A leucine at the start of a helix marked the binding site on the target, a ribosomal-protein-alanine acetyltransferase from Bacteroidota. All structures and binding changes described here were predicted by a computational model, not observed in experiments.

Target sequence: MLLIKTDRIIVQRAVLSDAPFIFELLNSPTWLEFIGDRGISNLKKAERYIQESLIDSLDKNGYGLLKVCLKLNETPIGLCGFLKRDYLESVDIGYAILPAFEGKGYAHEAAQAVIDYGQKELGLSPILAITSQKNKKSQNLLSKIGLNKKGLIKIDGDIKEALLYST

Starting binder: SKEEYDEAFDKFFKALIAYSKKPGDHPFYHNLMRELYILYKKAGDDKKAREELLEILDELEKIPDLKEIVEELKKAVKKLQ

Predicted complex (target, then binder):
């Protein structure tokens, strides 16, 4: 069973009963602004997202977005993990934290642990990331976990640009 | 019908989120939301789960802001047979 532990958090597989949490996270202001609307308008769609985008993806690839929880009480606070996008040459790391838990270093702690796991246990190299030019918090986090800015790339069928980072 | 039950639960869930949004209470509120979701999924096929769901709804009905939407959900739950 996949389980990544740090001082304050546990990173683990999402389950279908996380649908309420996923509904909240994917409709949060930061998610909508920087990641994009996934159309999760009800609990059935949230459950389908968990099955198709989190569970099936992880089972197929051996990596995917994982649920970030507080270690003390197992409260889910976000997602963090690896994605493989068609337009990138390698996996990229992504993360999102519920607004109530931002600014406490949880995203950095989760992302660092996930990168370490990906390199050591999964042999992933290089590890990429993409983020908005407007998202300074993400840019700072990516630098802190050891990724280097590589420049701009076009995403979403050339509709917009994003910053590319790499190990 | 199953559609009516699902719609009633979605409306209730959104109302409960709006009512329960307190930064310091997120662990407790998350546990309640997860339990309610599990029971909601089981209530059609499991009499014990249906009874447990109704018991929780009876307590939530005491909250004025939730009373009307909880009453509608209870009606839909009782039609599951």
């Amino acid at each position: 069973m996949l389980l990544i532990k740090t001082d304050r958090i546990i990173v683990q597989r999402a389950v279908l009963s996380d649908a309420p949490f996923i509904f909240e996270l994917l409709n949060s202001p930061t998610w909508l602004e920087f990641i994009g609307d996934r159309g999760i308008s009800n609990l059935k769609k949230a459950e389908r997202y968990i099955q198709e985008s989190l569970i099936d993806s992880l089972d197929k690839n051996g990596y995917g977005l994982l649920k970030v929880c507080l270690k003390l009480n197992e409260t889910p606070i976000g997602l963090c993990g690896f994605l493989k996008r068609d337009y990138l040459e390698s996996v990229d790391i992504g993360y999102a934290i519920l607004p109530a838990f931002e600014g406490k270093g949880y995203a950095h702690e989760a992302a660092q642990a996930v990168i370490d796991y990906g390199q050591k246990e999964l042999g992933l190299s290089p590890i990429l990331a993409i983020t908005s030019q407007k998202n300074k918090k993400s840019q700072n986090l990516l630098s802190k976990i050891g990724l280097n800015k590589k420049g701009l790339i076009k995403i979403d069928g050339d509709i917009k640009e994003a910053l590319l980072y790499s190990t | 019908s199953k559609e009516e039950y699902d719609e009633a639960f979605d409306k209730f869930f959104k109302a409960l989120i709006a009512y329960s949004k307190k930064p310091g209470d997120h662990p407790f509120y998350h546990n309640l939301m997860r339990e309610l979701y599990i029971l909601y999924k089981k209530a059609g096929d499991d009499k014990k789960a249906r009874e447990e769901l109704l018991e929780i709804l009876d307590e939530l009905e005491k909250i004025p802001d939730l009373k009307e939407i909880v009453e509608e959900l209870k009606k839909a739950v009782k039609k599951l047979q």

That leucine, Leu43, formed a nonpolar patch with the target's Pro20 and Phe23, bordered by Glu24, Lys44 and Glu47. The 81-residue minibinder faced it with helices 1 and 2. Each candidate carried replacements in the binder and was compared with the reference, the best design up to that point.

## Candidate 1: position 13

Changing phenylalanine 13 to tryptophan was predicted to diminish binding greatly. From helix 1, Phe13 had rested against the target's Pro20, Phe23 and Leu43. The candidate could not be placed reliably, perhaps because the larger indole ring did not fit.

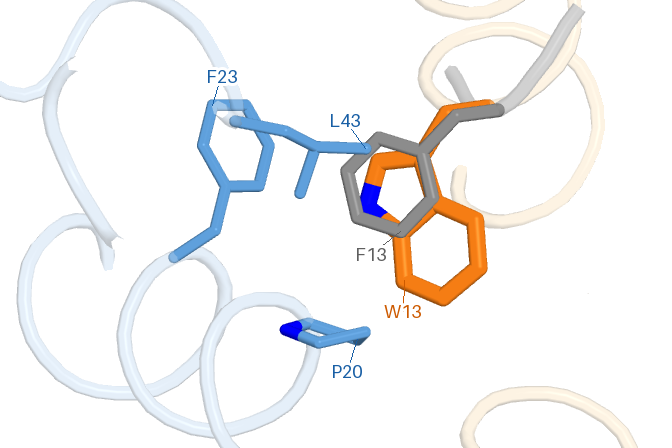
Phenylalanine 13 (gray) to tryptophan (orange), with target Pro20, Phe23 and Leu43 in blue. Each close-up shows one of several predicted models, with close polar atoms joined by dashes; the text counts only contacts that most of the models share.

## Candidate 2: position 27

With proline 27 to alanine, in helix 2, the modelled interface improved. Both residues only grazed the target's loop residues Asn73 and Thr75. Alanine may have suited the helix better, and binder Lys2 no longer lay near the like-charged target Lys44. This candidate became the reference.

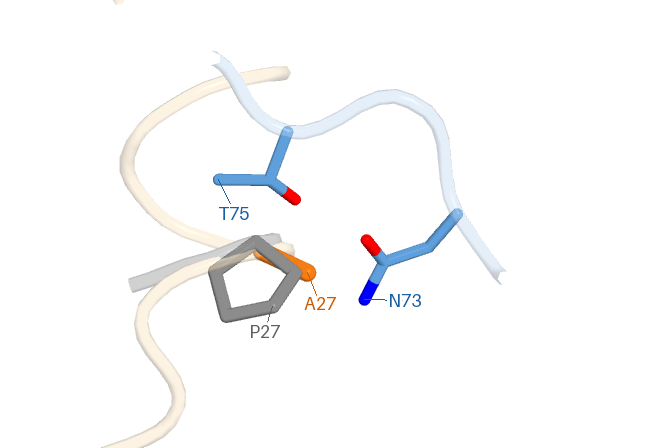
Proline 27 to alanine, beside target Asn73 and Thr75.

## Candidate 3: positions 30 and 34

Histidine 30 to phenylalanine and arginine 34 to isoleucine together made the modelled interaction much weaker. Residue 30 left target Thr75 and Pro76 for Glu24 and Leu98, while Ile34 settled against target Ser17 and Pro76. New nonpolar packing was evidently not enough, though neither replacement could be blamed alone.

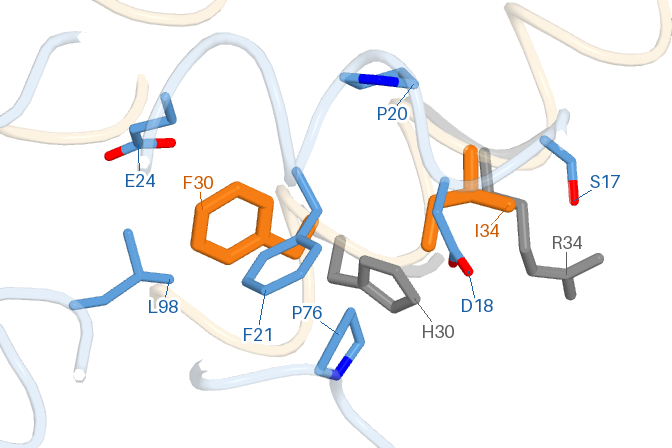
Histidine 30 to phenylalanine and arginine 34 to isoleucine, near target Ser17, Glu24, Pro76 and Leu98.

## Candidate 4: position 9

Phenylalanine 9 to leucine left the design far less likely to bind, by the model. The ring on helix 1 had lain against target Leu43, which leucine apparently could not reach. Binder Lys14 also lost its hydrogen bond to the backbone of target Ser41.

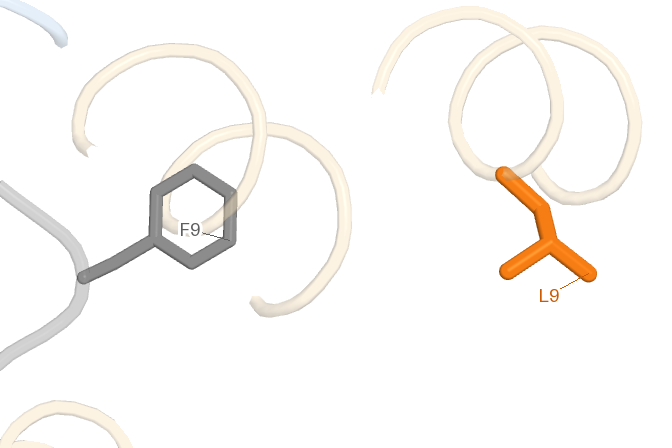
Phenylalanine 9 to leucine, with the old binder overlaid on the new pose and no target residue near enough to draw.

## Candidate 5: positions 27 and 30

A candidate combining alanine 27 to proline with histidine 30 to tyrosine was predicted to bind more weakly. Tyr30 kept target Pro76 but exchanged Thr75 for Phe21. Restoring proline reversed an earlier favorable replacement, so tyrosine's own effect remained uncertain.

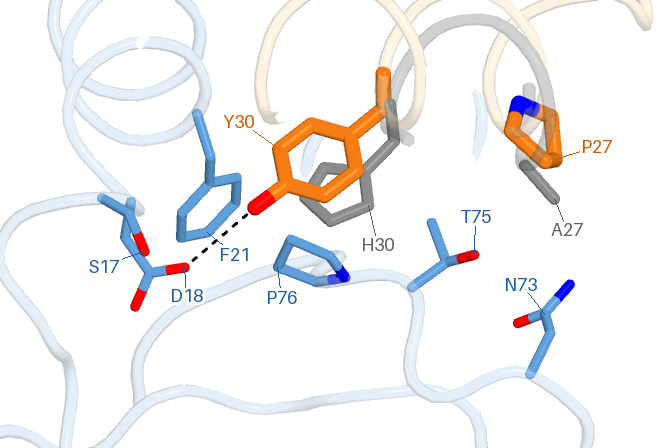
Histidine 30 to tyrosine and alanine 27 to proline, near target Phe21, Asn73, Thr75 and Pro76.

## Candidate 6: positions 14 and 41

With lysine 14 to histidine and lysine 41 to arginine, the modelled interface deteriorated. Arg41 preserved the salt bridge to target Glu47. His14 still met target Phe23 but lacked lysine's hydrogen bond to the target's Ser41 backbone, a plausible cause that was not tested separately.

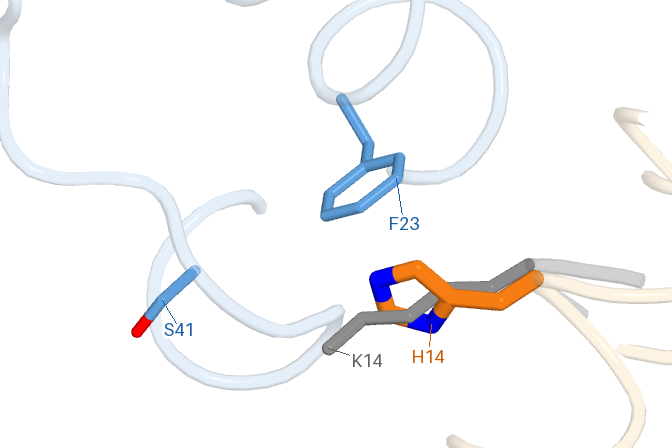
Lysine 14 to histidine, beside target Phe23 and Ser41.

## Candidate 7: position 27

Alanine 27 to leucine was predicted to diminish binding. Leucine pressed against target Asn73 and Thr75, but binder Ile38 lost target Ser17, and binder Arg34 gained a salt bridge to target Asp18 while nearing the like-charged target Lys67. The added bulk may have shifted helix 2.

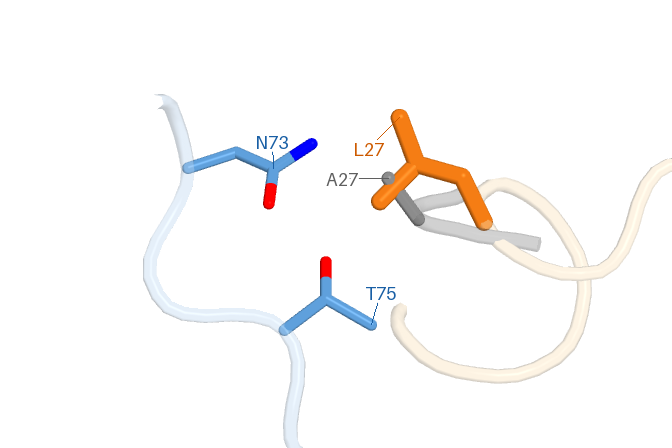
Alanine 27 to leucine, with target Asn73 and Thr75.

## Candidate 8: positions 9, 27 and 37

Phenylalanine 9 to tyrosine, alanine 27 to glutamine and tyrosine 37 to threonine made binding far less likely, by the model. No dependable arrangement emerged. Threonine probably could not cover Tyr37's broad footprint on the target, but the three effects were inseparable.

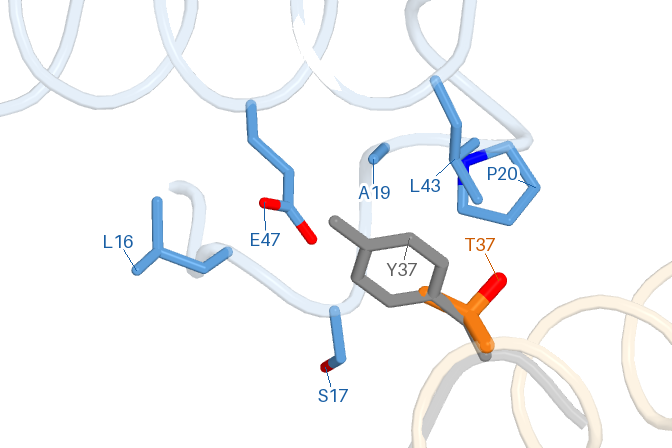
Tyrosine 37 to threonine, near target Ser17, Ala19, Pro20, Leu43 and Glu47.

## Candidate 9: position 37

With tyrosine 37 to leucine, the modelled interaction became much weaker. From helix 2, tyrosine had covered target Ser17, Ala19, Pro20 and Leu43 and hydrogen-bonded to Glu47. Leucine, lacking both ring and hydroxyl, merely brushed them, and binder His30 and Ile38 lost contacts too.

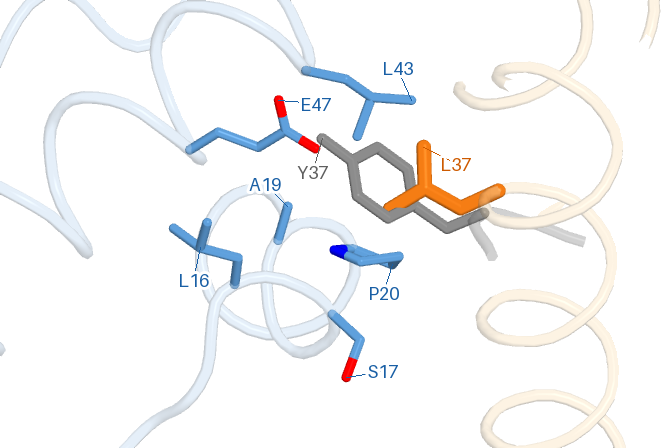
Tyrosine 37 to leucine, among target Ser17, Ala19, Pro20, Leu43 and Glu47.

## Candidate 10: positions 20 and 69

Serine 20 to lysine with isoleucine 69 to aspartate was predicted to boost binding. Ser20, on helix 1, had made no lasting contact, whereas the longer, positive lysine formed a salt bridge with target Glu24. Residue 69, in helix 4, stayed out of the interface, making the bridge the likelier, though unproven, explanation. Both replacements entered the reference.

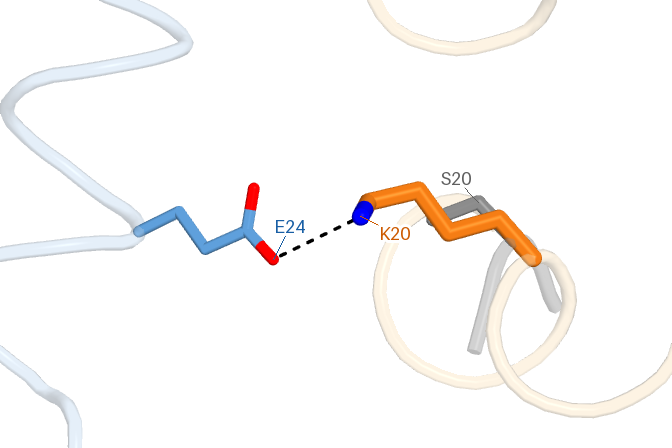
Serine 20 to lysine, beside target Glu24.

## Candidate 11: position 34

After changing arginine 34 to alanine, the design was predicted to bind more weakly. In the current reference, arginine had leaned on target Ser17 and hydrogen-bonded to it. Alanine's methyl group could not form that bond and only skimmed target Ser17 and Pro20.

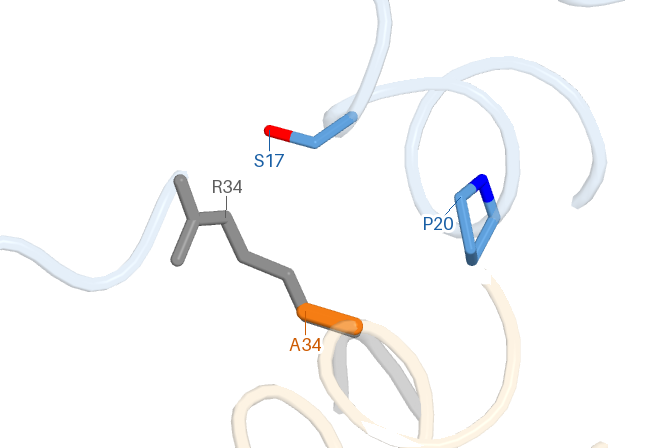
Arginine 34 to alanine, with target Ser17 and Pro20.

## Candidate 12: position 9

Phenylalanine 9 to leucine, repeated on the newer reference, again sharply diminished predicted binding. This time no reliable placement was found. The added salt bridge apparently could not compensate for withdrawing the ring that lay against target Leu43.

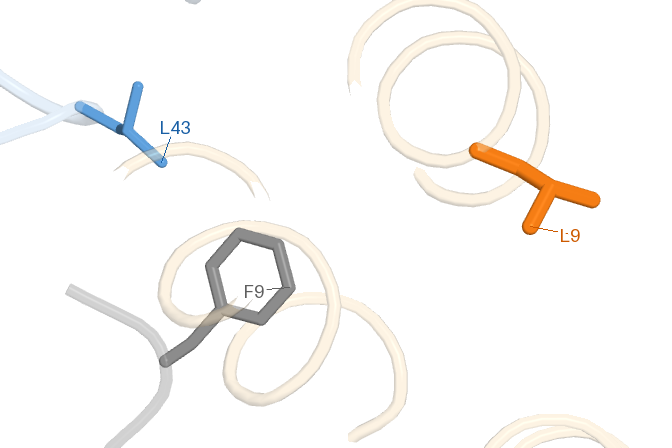
Phenylalanine 9 to leucine near target Leu43, with the candidate overlaid on the earlier design's pose.

## Candidate 13: positions 9, 33 and 38

With phenylalanine 9 to arginine, methionine 33 to leucine and isoleucine 38 to tryptophan, the design was far less likely to bind, by the model. Its position was too uncertain to assign contacts. A charge facing target Leu43 was one suspect, and extra bulk at target Ser17 another.

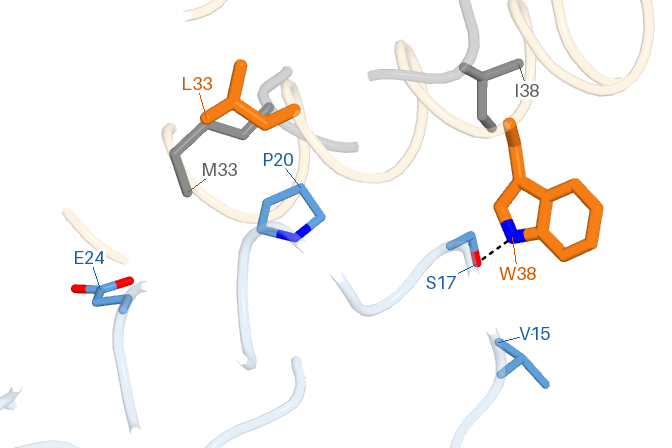
Isoleucine 38 to tryptophan and methionine 33 to leucine, near target Val15, Ser17, Pro20 and Glu24.

## Candidate 14: positions 13, 14 and 33

Under phenylalanine 13 to glycine, lysine 14 to arginine and methionine 33 to tryptophan, the modelled interface deteriorated severely. Glycine, which also tends to destabilize helices, gave up target Pro20 and Leu43. Arg14 kept target Phe23 but lost the Ser41 hydrogen bond. Trp33 reached target Pro20, seemingly too little to offset these losses.

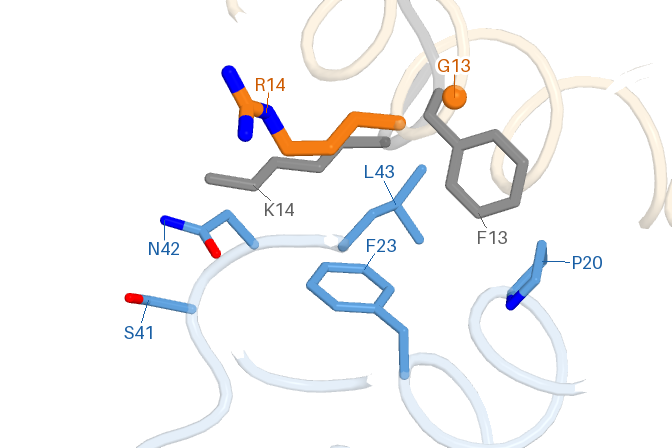
Lysine 14 to arginine and phenylalanine 13 to glycine, near target Pro20, Phe23, Ser41 and Leu43.

## Candidate 15: position 30

Histidine 30 to asparagine weakened the modelled interaction. The smaller amide kept target Thr75 but lost Pro76, suggesting that histidine's ring spanned this loop better.

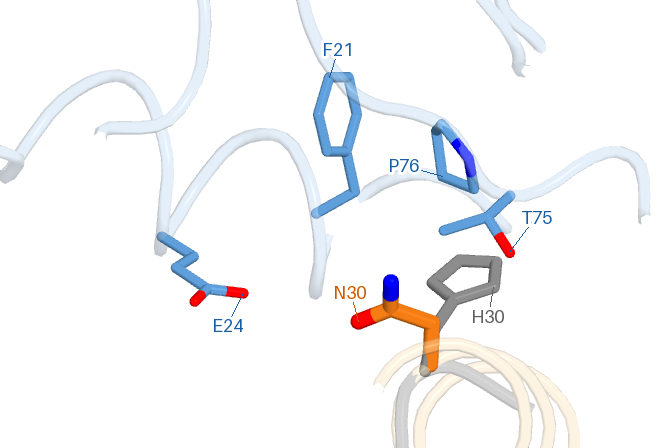
Histidine 30 to asparagine, near target Phe21, Glu24, Thr75 and Pro76.

## Candidate 16: positions 13, 31 and 34

With phenylalanine 13 to isoleucine, asparagine 31 to lysine and arginine 34 to threonine, the design was predicted to bind more tightly. Ile13 kept target Leu43 but lost Pro20, Lys31 grazed target Asn73, and Thr34 lacked arginine's hydrogen bond to target Ser17. Elsewhere, binder His26 and Met33 settled against target Ala100 and Pro20, respectively. These mixed changes did not clearly explain the gain, and no single replacement could be credited. All three were retained.

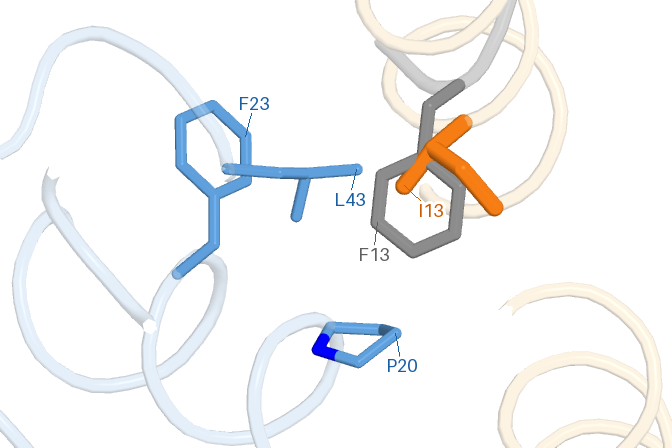
Phenylalanine 13 to isoleucine, with target Pro20, Phe23 and Leu43.

## The resulting design

Candidate 16 was the best overall and was predicted to bind far more tightly than the starting binder. It carried Ile13, Lys20, Ala27, Lys31, Thr34 and Asp69.

Final binder: SKEEYDEAFDKFIKALIAYKKKPGDHAFYHKLMTELYILYKKAGDDKKAREELLEILDELEKIPDLKEDVEELKKAVKKLQ

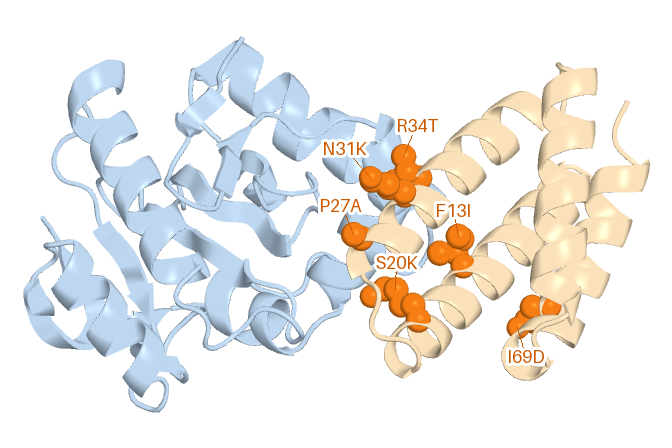
The final complex, with the target in pale blue, the binder in pale orange and the side chains that differ from the start as orange spheres.

The predictions favored a binder that gathered nonpolar side chains around target Leu43: phenylalanine at 9, isoleucine or phenylalanine at 13, and tyrosine at 37, which also hydrogen-bonded to target Glu47. Around this core, the favored design placed Lys14 and Ile17 against target Phe23, His30 against target Pro76, and Lys20 and Lys41 in salt bridges with target Glu24 and Glu47. Position 27 did better with small, helix-friendly alanine than with proline or leucine.

By the model, the replacements to avoid were leucine at 9 or 37, tryptophan at 13 and, less severely, asparagine at 30 or alanine at 34. Extra nonpolar contact at the rim did not reliably improve predicted binding.